A phenylalanine sat on a strand of the target, beside a helix bearing both greasy and charged side chains. That surface belonged to an MqsA family antitoxin from a type II toxin-antitoxin system of Methanothrix, and the partner was an 85-residue minibinder. All structures and outcomes here were computed, so they are plausible but untested.

Target: MSSVAHDCCCKIGKMREGRHDFMARIEDEIIVIKDVTVLICDTCGEIEYTLEVSREIDRIRKEFLAGRLRARPLAAKEVVFKPQRADSIA

Starting binder: SPITVRIPRYRPATEEVRFKDITILIHGTKKDKTLEVVIIKDGKANEPITFFNKKLKVRMELAGATFVVRVEADGDNWRVTIRQN

In silico complex, binder last:
Amino acid sequence: MSSVAHDCCCKIGKMREGRHDFMARIEDEIIVIKDVTVLICDTCGEIEYTLEVSREIDRIRKEFLAGRLRARPLAAKEVVFKPQRADSIA
Amino acid sequence: SPITVRIPRYRPATEEVRFKDITILIHGTKKDKTLEVVIIKDGKANEPITFFNKKLKVRMELAGATFVVRVEADGDNWRVTIRQN
């Protein structure tokens, strides 16, 4: 049994297969790729992608840029950060 | 110990890092804000890994060794960290 390839960089936990939603901004859109197979540390929660999965994510990005990606619309809201100062409240 | 490289995000750049028996090639482009990473060990090379997210960590096998490549946006730079486990 070899676990060297599955050791986490945290040196405590083990990387185990799991599922995770990948989210990225591509141009002016937010793209979510649901249920991506990933490696997750069972202790610190770090997420790693395999090379094969990273290539599939890049293929999806390229399809989106080419206008060929079919995706379900996602509702989102954007708020610009403008902290309220004490003197601006008055 | 990890190797850390900084490379510009907003202009084309190429870095080559040689350490022991590995060579790391890093190519950045400003047009798509992407970064490609290739690791070479024992005459073998991975196909380029493309990074375009602000933070991504990829684990791969090459030439009998495990590598973890982490790319983060850091201001006007990409910070690339490569660890051989």

The binder's sixth strand paired with the target backbone at Tyr49, and the loop before it lay against target Phe22 and the helix. Each substitution was made in the binder, on the best design so far.

## Round 1: Phe52→Ala

Binder Phe52, in that loop, touched target Phe22, Ile26, Ile57 and Arg61. Following Phe52→Ala, predicted affinity decreased, and phenylalanine stayed. Alanine met only Arg61, and was probably too short to fill the space.

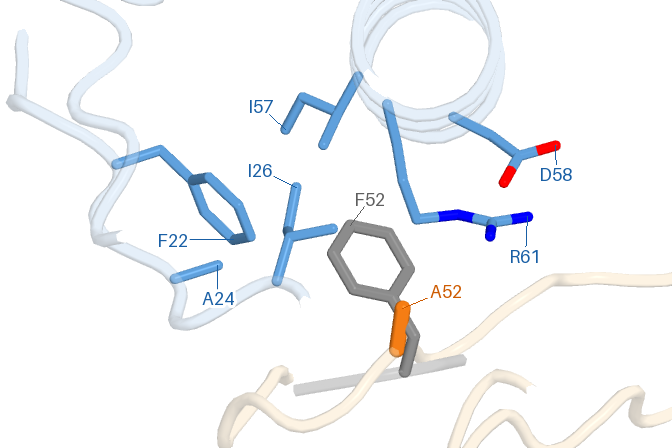
Phe52→Ala near target Phe22, Ile26, Ile57 and Arg61, with the old side chain gray, the new one orange and target residues blue. The close-ups each come from a single predicted structure, whose polar contacts are dashed; a bond that most other predictions lack is treated as absent in the text.

## Round 2: Leu56→Met

Leu56, on the pairing strand, rested against target Phe22 and Tyr49. The Leu56→Met variant was predicted to bind better and became the best design so far. Methionine kept both aromatic neighbors and added target Ser54, suggesting that its longer, flexible chain fitted more fully between strands and helix. Nearby contacts also shifted: binder Arg59, for instance, gave up a hydrogen bond to target Asp7 and met His6.

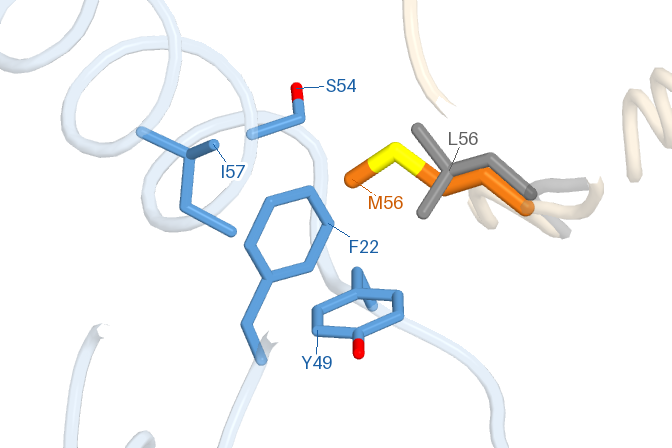
Leu56→Met among target Phe22, Tyr49 and Ser54.

## Round 3: Phe52→Asn

Phe52 now touched target Ala24 as well as Phe22, Ile26, Ile57 and Arg61. After Phe52→Asn, the binder showed a large loss in computed affinity, and the substitution was dropped. Only Phe22 and Arg61 remained in contact. The short amide may have paid for shedding water without reaching far enough to compensate.

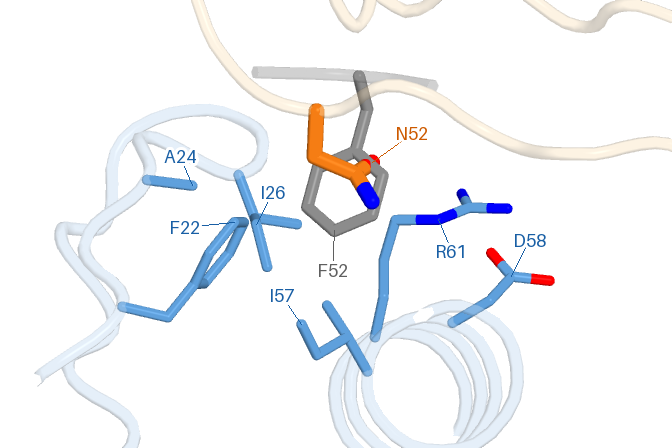
Phe52→Asn near target Phe22, Ala24, Ile26, Ile57 and Arg61.

## Round 4: Phe52→Leu

Phe52→Leu replaced the ring on that same patch with a branched hydrocarbon. It appeared unfavorable to modelled binding and was not kept. Leucine held target Phe22, Ile26 and Arg61 but missed Ala24 and Ile57, and neighboring contacts rearranged. Hydrophobicity alone was apparently not enough.

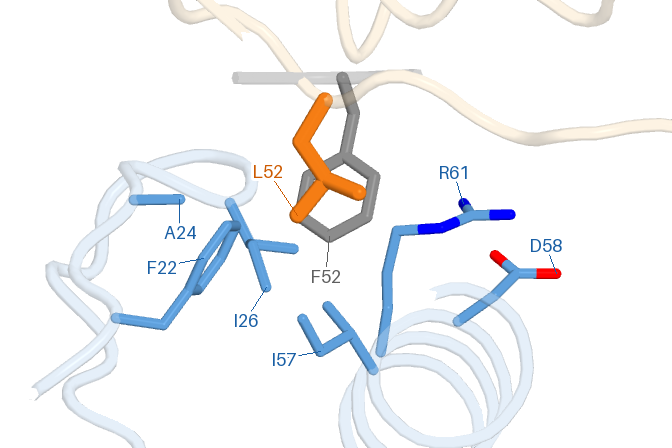
Phe52→Leu near target Phe22, Ile26, Ile57 and Arg61.

## Round 5: Lys57→Ile

Binder Lys57 formed salt bridges with target Glu46 and Glu48, while its backbone paired with Tyr49. With Lys57→Ile swapped in, the design was a stronger predicted binder and became the best design so far, carrying Met56 and Ile57. Isoleucine still lay against both glutamates and kept the backbone pairing, while binder Lys55 took over the bridge to Glu46. Beta-branched residues favor strands, so it may have steadied the paired segment.

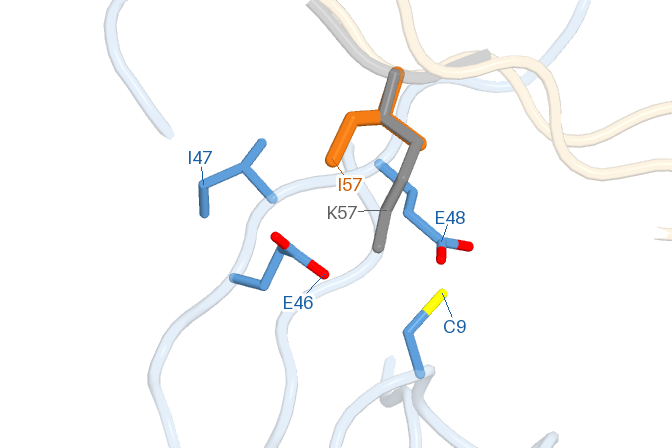
Lys57→Ile beside target Glu46 and Glu48.

## Round 6: Glu47→Asp

Glu47, in a binder loop, made a salt bridge with target Arg55. Glu47→Asp made no difference to predicted binding, so glutamate stayed. The shorter aspartate hardly reached the arginine, suggesting that the ion pair contributed little.

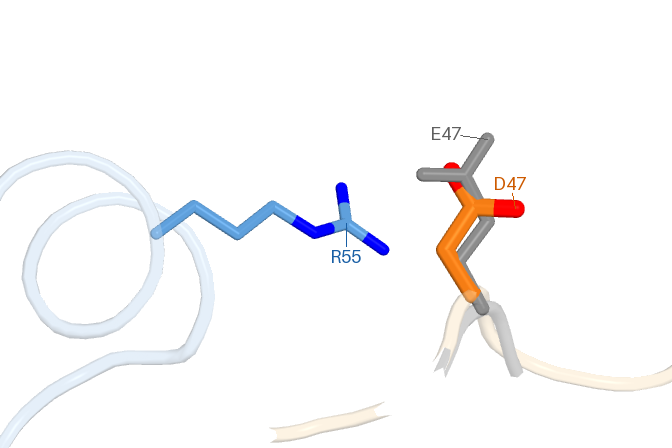
Glu47→Asp beside target Arg55.

## Round 7: Phe52→Trp

Phe52 lay against target Phe22, Ile26, Ile57 and Arg61. Computed affinity was maintained following Phe52→Trp, which was not adopted. Tryptophan kept those partners and added Ala24, so the site seemed to have room for a larger ring without rewarding it.

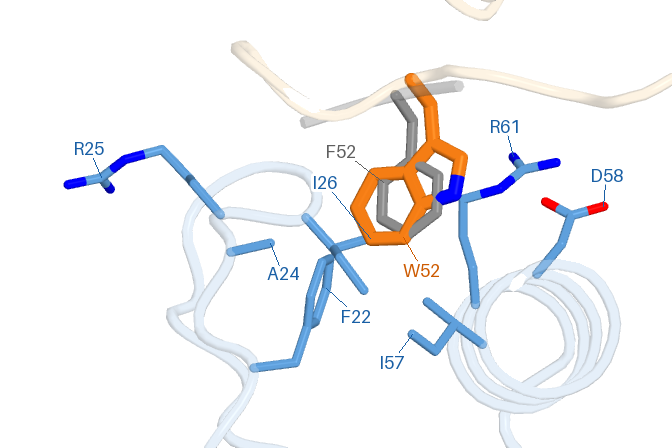
Phe52→Trp near target Phe22, Ala24, Ile26, Ile57 and Arg61.

## Round 8: Asp32→Glu

Asp32, in another binder loop, only grazed target Arg61. The Asp32→Glu variant was expected to bind about the same and was set aside. Glutamate did form a salt bridge with Arg61, but ordering flexible side chains and stripping their water may have cancelled the benefit.

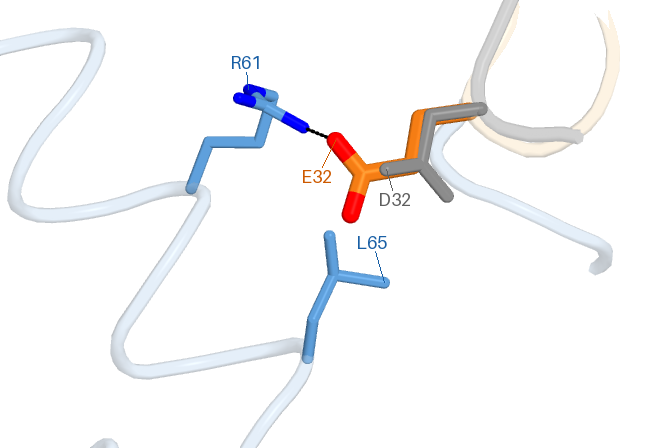
Asp32→Glu near target Arg61 and Leu65.

## Round 9: Asn53→Lys

Binder loop residue Asn53 touched target Phe22 and Ala24 and hydrogen-bonded to the Met23 backbone. After Asn53→Lys, predicted affinity was on a par with the best design so far, and asparagine stayed. Lysine lost Ala24 but kept Phe22 and the hydrogen bond, which probably made it an adequate stand-in.

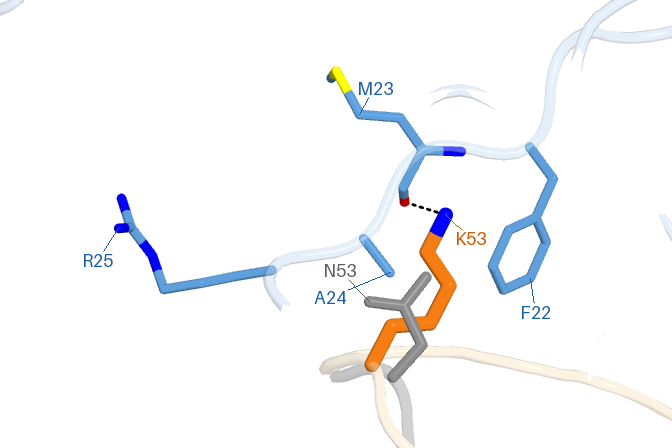
Asn53→Lys beside target Phe22, Met23 and Ala24.

## Round 10: Arg59→Ile

Arg59, on the pairing strand, touched target His6 and made a backbone hydrogen bond with Tyr49. Arg59→Ile seemed inconsequential for modelled binding and was not kept. Isoleucine preserved both, and added contact with target Thr50 and backbone pairing with Leu51. The backbone likely mattered more here than the charge.

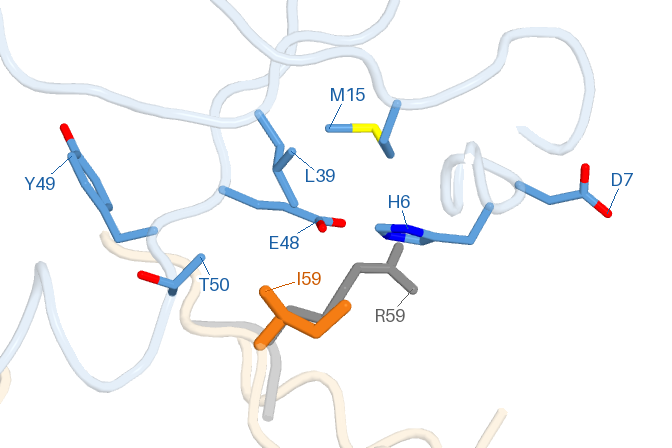
Arg59→Ile near target His6, Tyr49 and Thr50.

## Round 11: Ile57→Val

Binder Ile57 lay across target Glu46 and Glu48 and paired with Tyr49. With Ile57→Val in place, the design was predicted to bind just like the best design so far, which kept isoleucine. Valine lost only the Glu46 contact. Since it too is beta-branched, this fitted the idea that strand preference counted here.

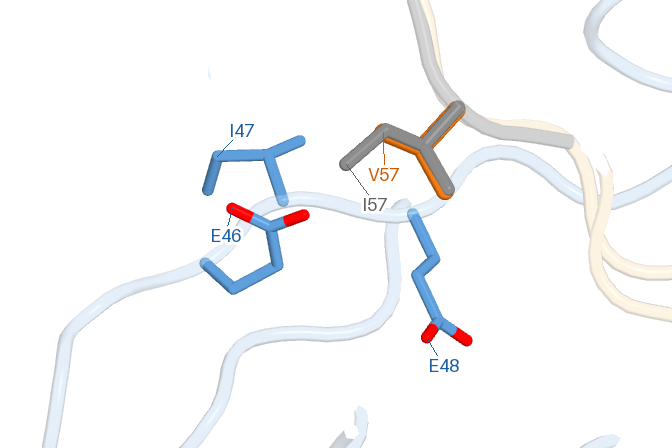
Ile57→Val beside target Glu46 and Glu48.

## Round 12: Lys55→Glu

Lys55, early in the pairing strand, formed a salt bridge with target Glu46. Lys55→Glu left predicted binding no different and was not carried forward. Glutamate found no lasting partner on the target, so the bridge appeared dispensable, even with the charge reversed.

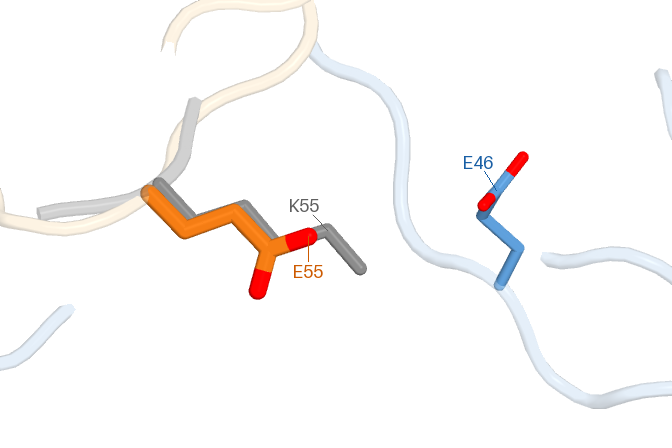
Lys55→Glu near target Glu46.

## Round 13: Ile49→Arg

Ile49, on the binder's fifth strand, rested on Leu51 of the target helix. Following Ile49→Arg, computed affinity fell sharply, and isoleucine stayed. Arginine still touched Leu51 and hydrogen-bonded to target Ser54, but pressed close to target Arg55. Repulsion between like charges, plus a charge on a greasy contact, probably outweighed the new bond.

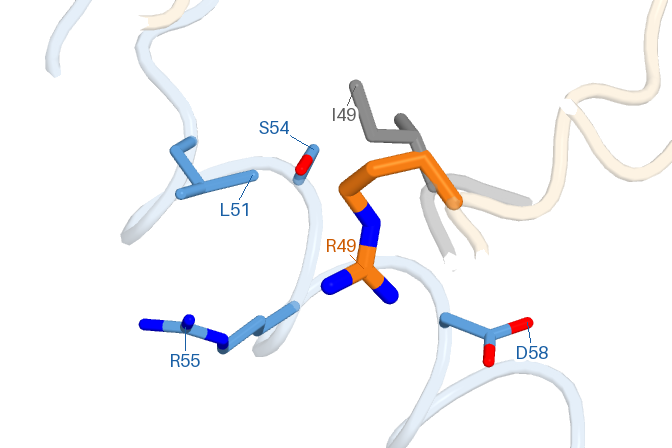
Ile49→Arg near target Leu51, Ser54 and Arg55.

## Round 14: Arg83→Leu

Arg83, on the binder's eighth strand, only brushed target Asp7 and Cys9. The Arg83→Leu variant was modelled to bind about equally well and was not adopted. Leucine settled against Cys9, while binder Glu47 lost its bridge to target Arg55. Either both changes were minor or they offset each other.

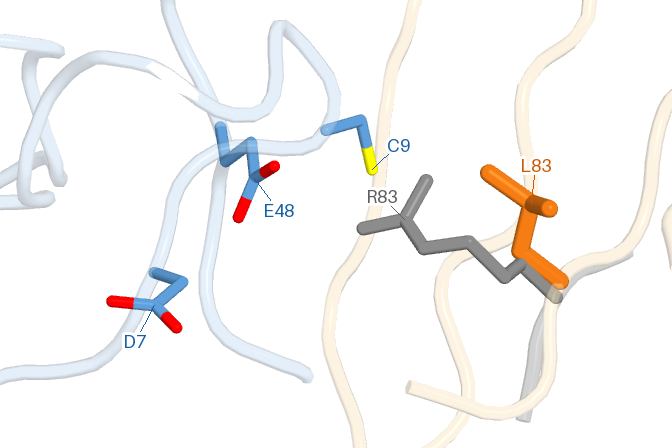
Arg83→Leu near target Asp7 and Cys9.

## Round 15: Phe52→Gln

Phe52 still spanned target Phe22, Ile26, Ile57 and Arg61. After Phe52→Gln, the binder showed about the same predicted affinity, and phenylalanine stayed. Glutamine touched only Phe22, while binder Thr34 picked up target Arg61. It is longer than alanine, asparagine or leucine, but the contacts did not explain why it was tolerated when they were not.

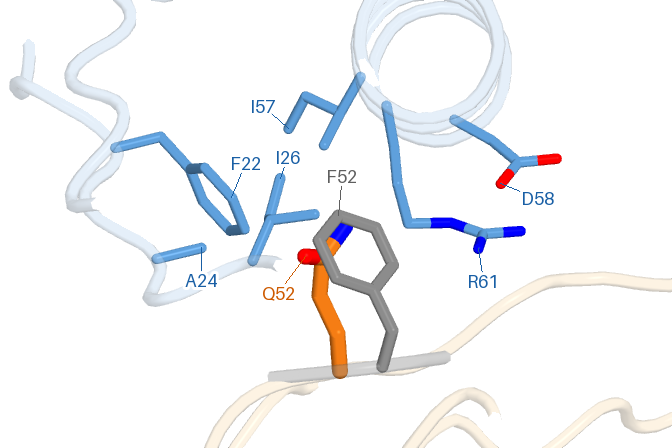
Phe52→Gln near target Phe22, Ile26, Ile57 and Arg61.

## Round 16: Lys55→Asn

Lys55→Asn replaced the lysine bridging to target Glu46 with a short amide. It appeared unfavorable to predicted binding and was dropped. Asparagine made no persistent target contact, and binder Arg59 shifted from target His6 to Glu48. Glutamate had lost the same bridge harmlessly, so asparagine's weak strand preference may have been responsible.

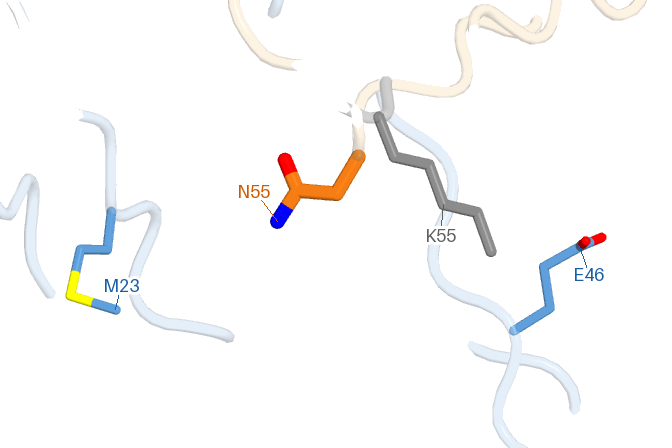
Lys55→Asn near target Met23 and Glu46.

## Round 17: Lys55→Val

Lys55→Val put a small hydrophobic residue in place of that same partner of target Glu46. The design ended up with about the same computed affinity, and lysine was retained. Valine also had no stable target contact but suits a strand, consistent with local conformation mattering more than the bridge.

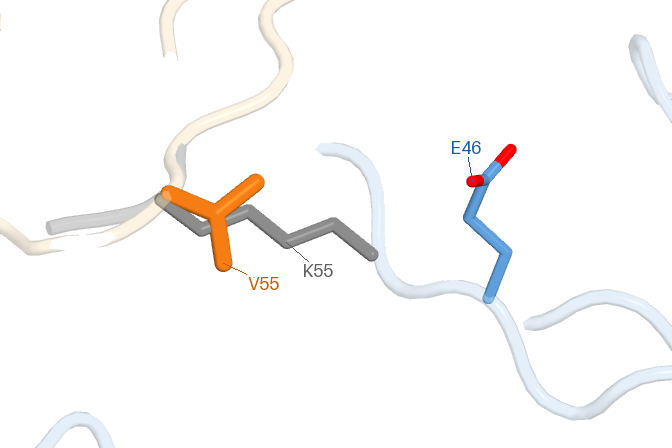
Lys55→Val near target Glu46.

## Round 18: Phe52→Tyr

Phe52→Tyr added a hydroxyl to the ring lying on target Phe22, Ile26, Ile57 and Arg61. Predicted binding was essentially unchanged, and phenylalanine stayed. Tyrosine gained Ala24 and a hydrogen bond to target Asp58 but lost Ile26, and some contacts elsewhere lapsed, including binder Thr50 with Asp58. Gains and losses presumably balanced.

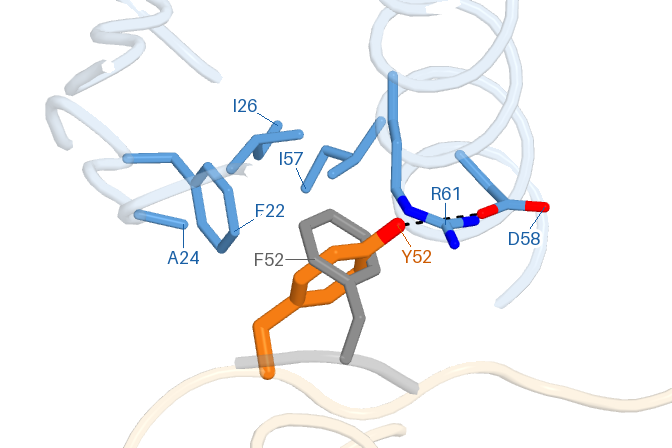
Phe52→Tyr near target Phe22, Ala24, Ile57, Asp58 and Arg61.

## The final design

The best design overall came from round 5 and carried Leu56→Met and Lys57→Ile. It was predicted to bind far better than the start, with a confidently modelled interface.

Final binder: SPITVRIPRYRPATEEVRFKDITILIHGTKKDKTLEVVIIKDGKANEPITFFNKKMIVRMELAGATFVVRVEADGDNWRVTIRQN

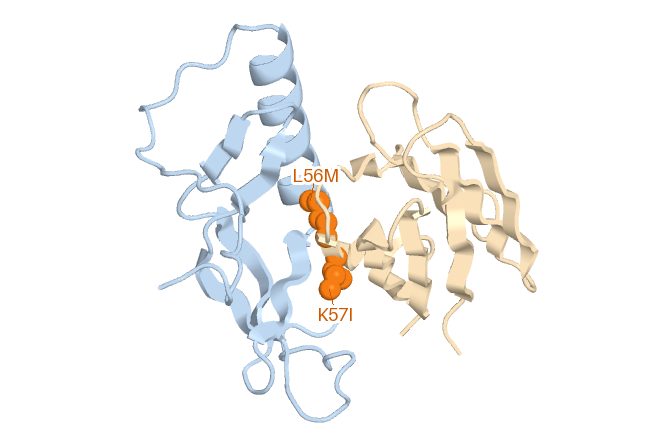
The whole final complex, with the target pale blue, the binder pale orange and the side chains that differ from the start as orange spheres.

## What this target wants

The predictions favored a binder strand paired with target Tyr49 through the backbones of positions 57 and 59, flanked by hydrophobic packing. On that strand they preferred methionine to leucine at 56, against target Phe22, Tyr49 and Ser54, and a beta-branched residue to lysine at 57, despite the acidic neighbors. Binder position 52 did well with an aromatic ring on the patch around target Phe22, Ile57 and Arg61, although glutamine was an unexplained equal. Position 49 was better served by isoleucine on target Leu51 than by a positive charge beside Arg55.

The predictions argued against alanine, leucine and especially asparagine at binder position 52, asparagine at 55, and arginine at 49. Adding or removing salt bridges through binder positions 32, 47 and 55 seemed to matter little in itself, so the predictions favored attending to side-chain fit and strand geometry before charge pairing.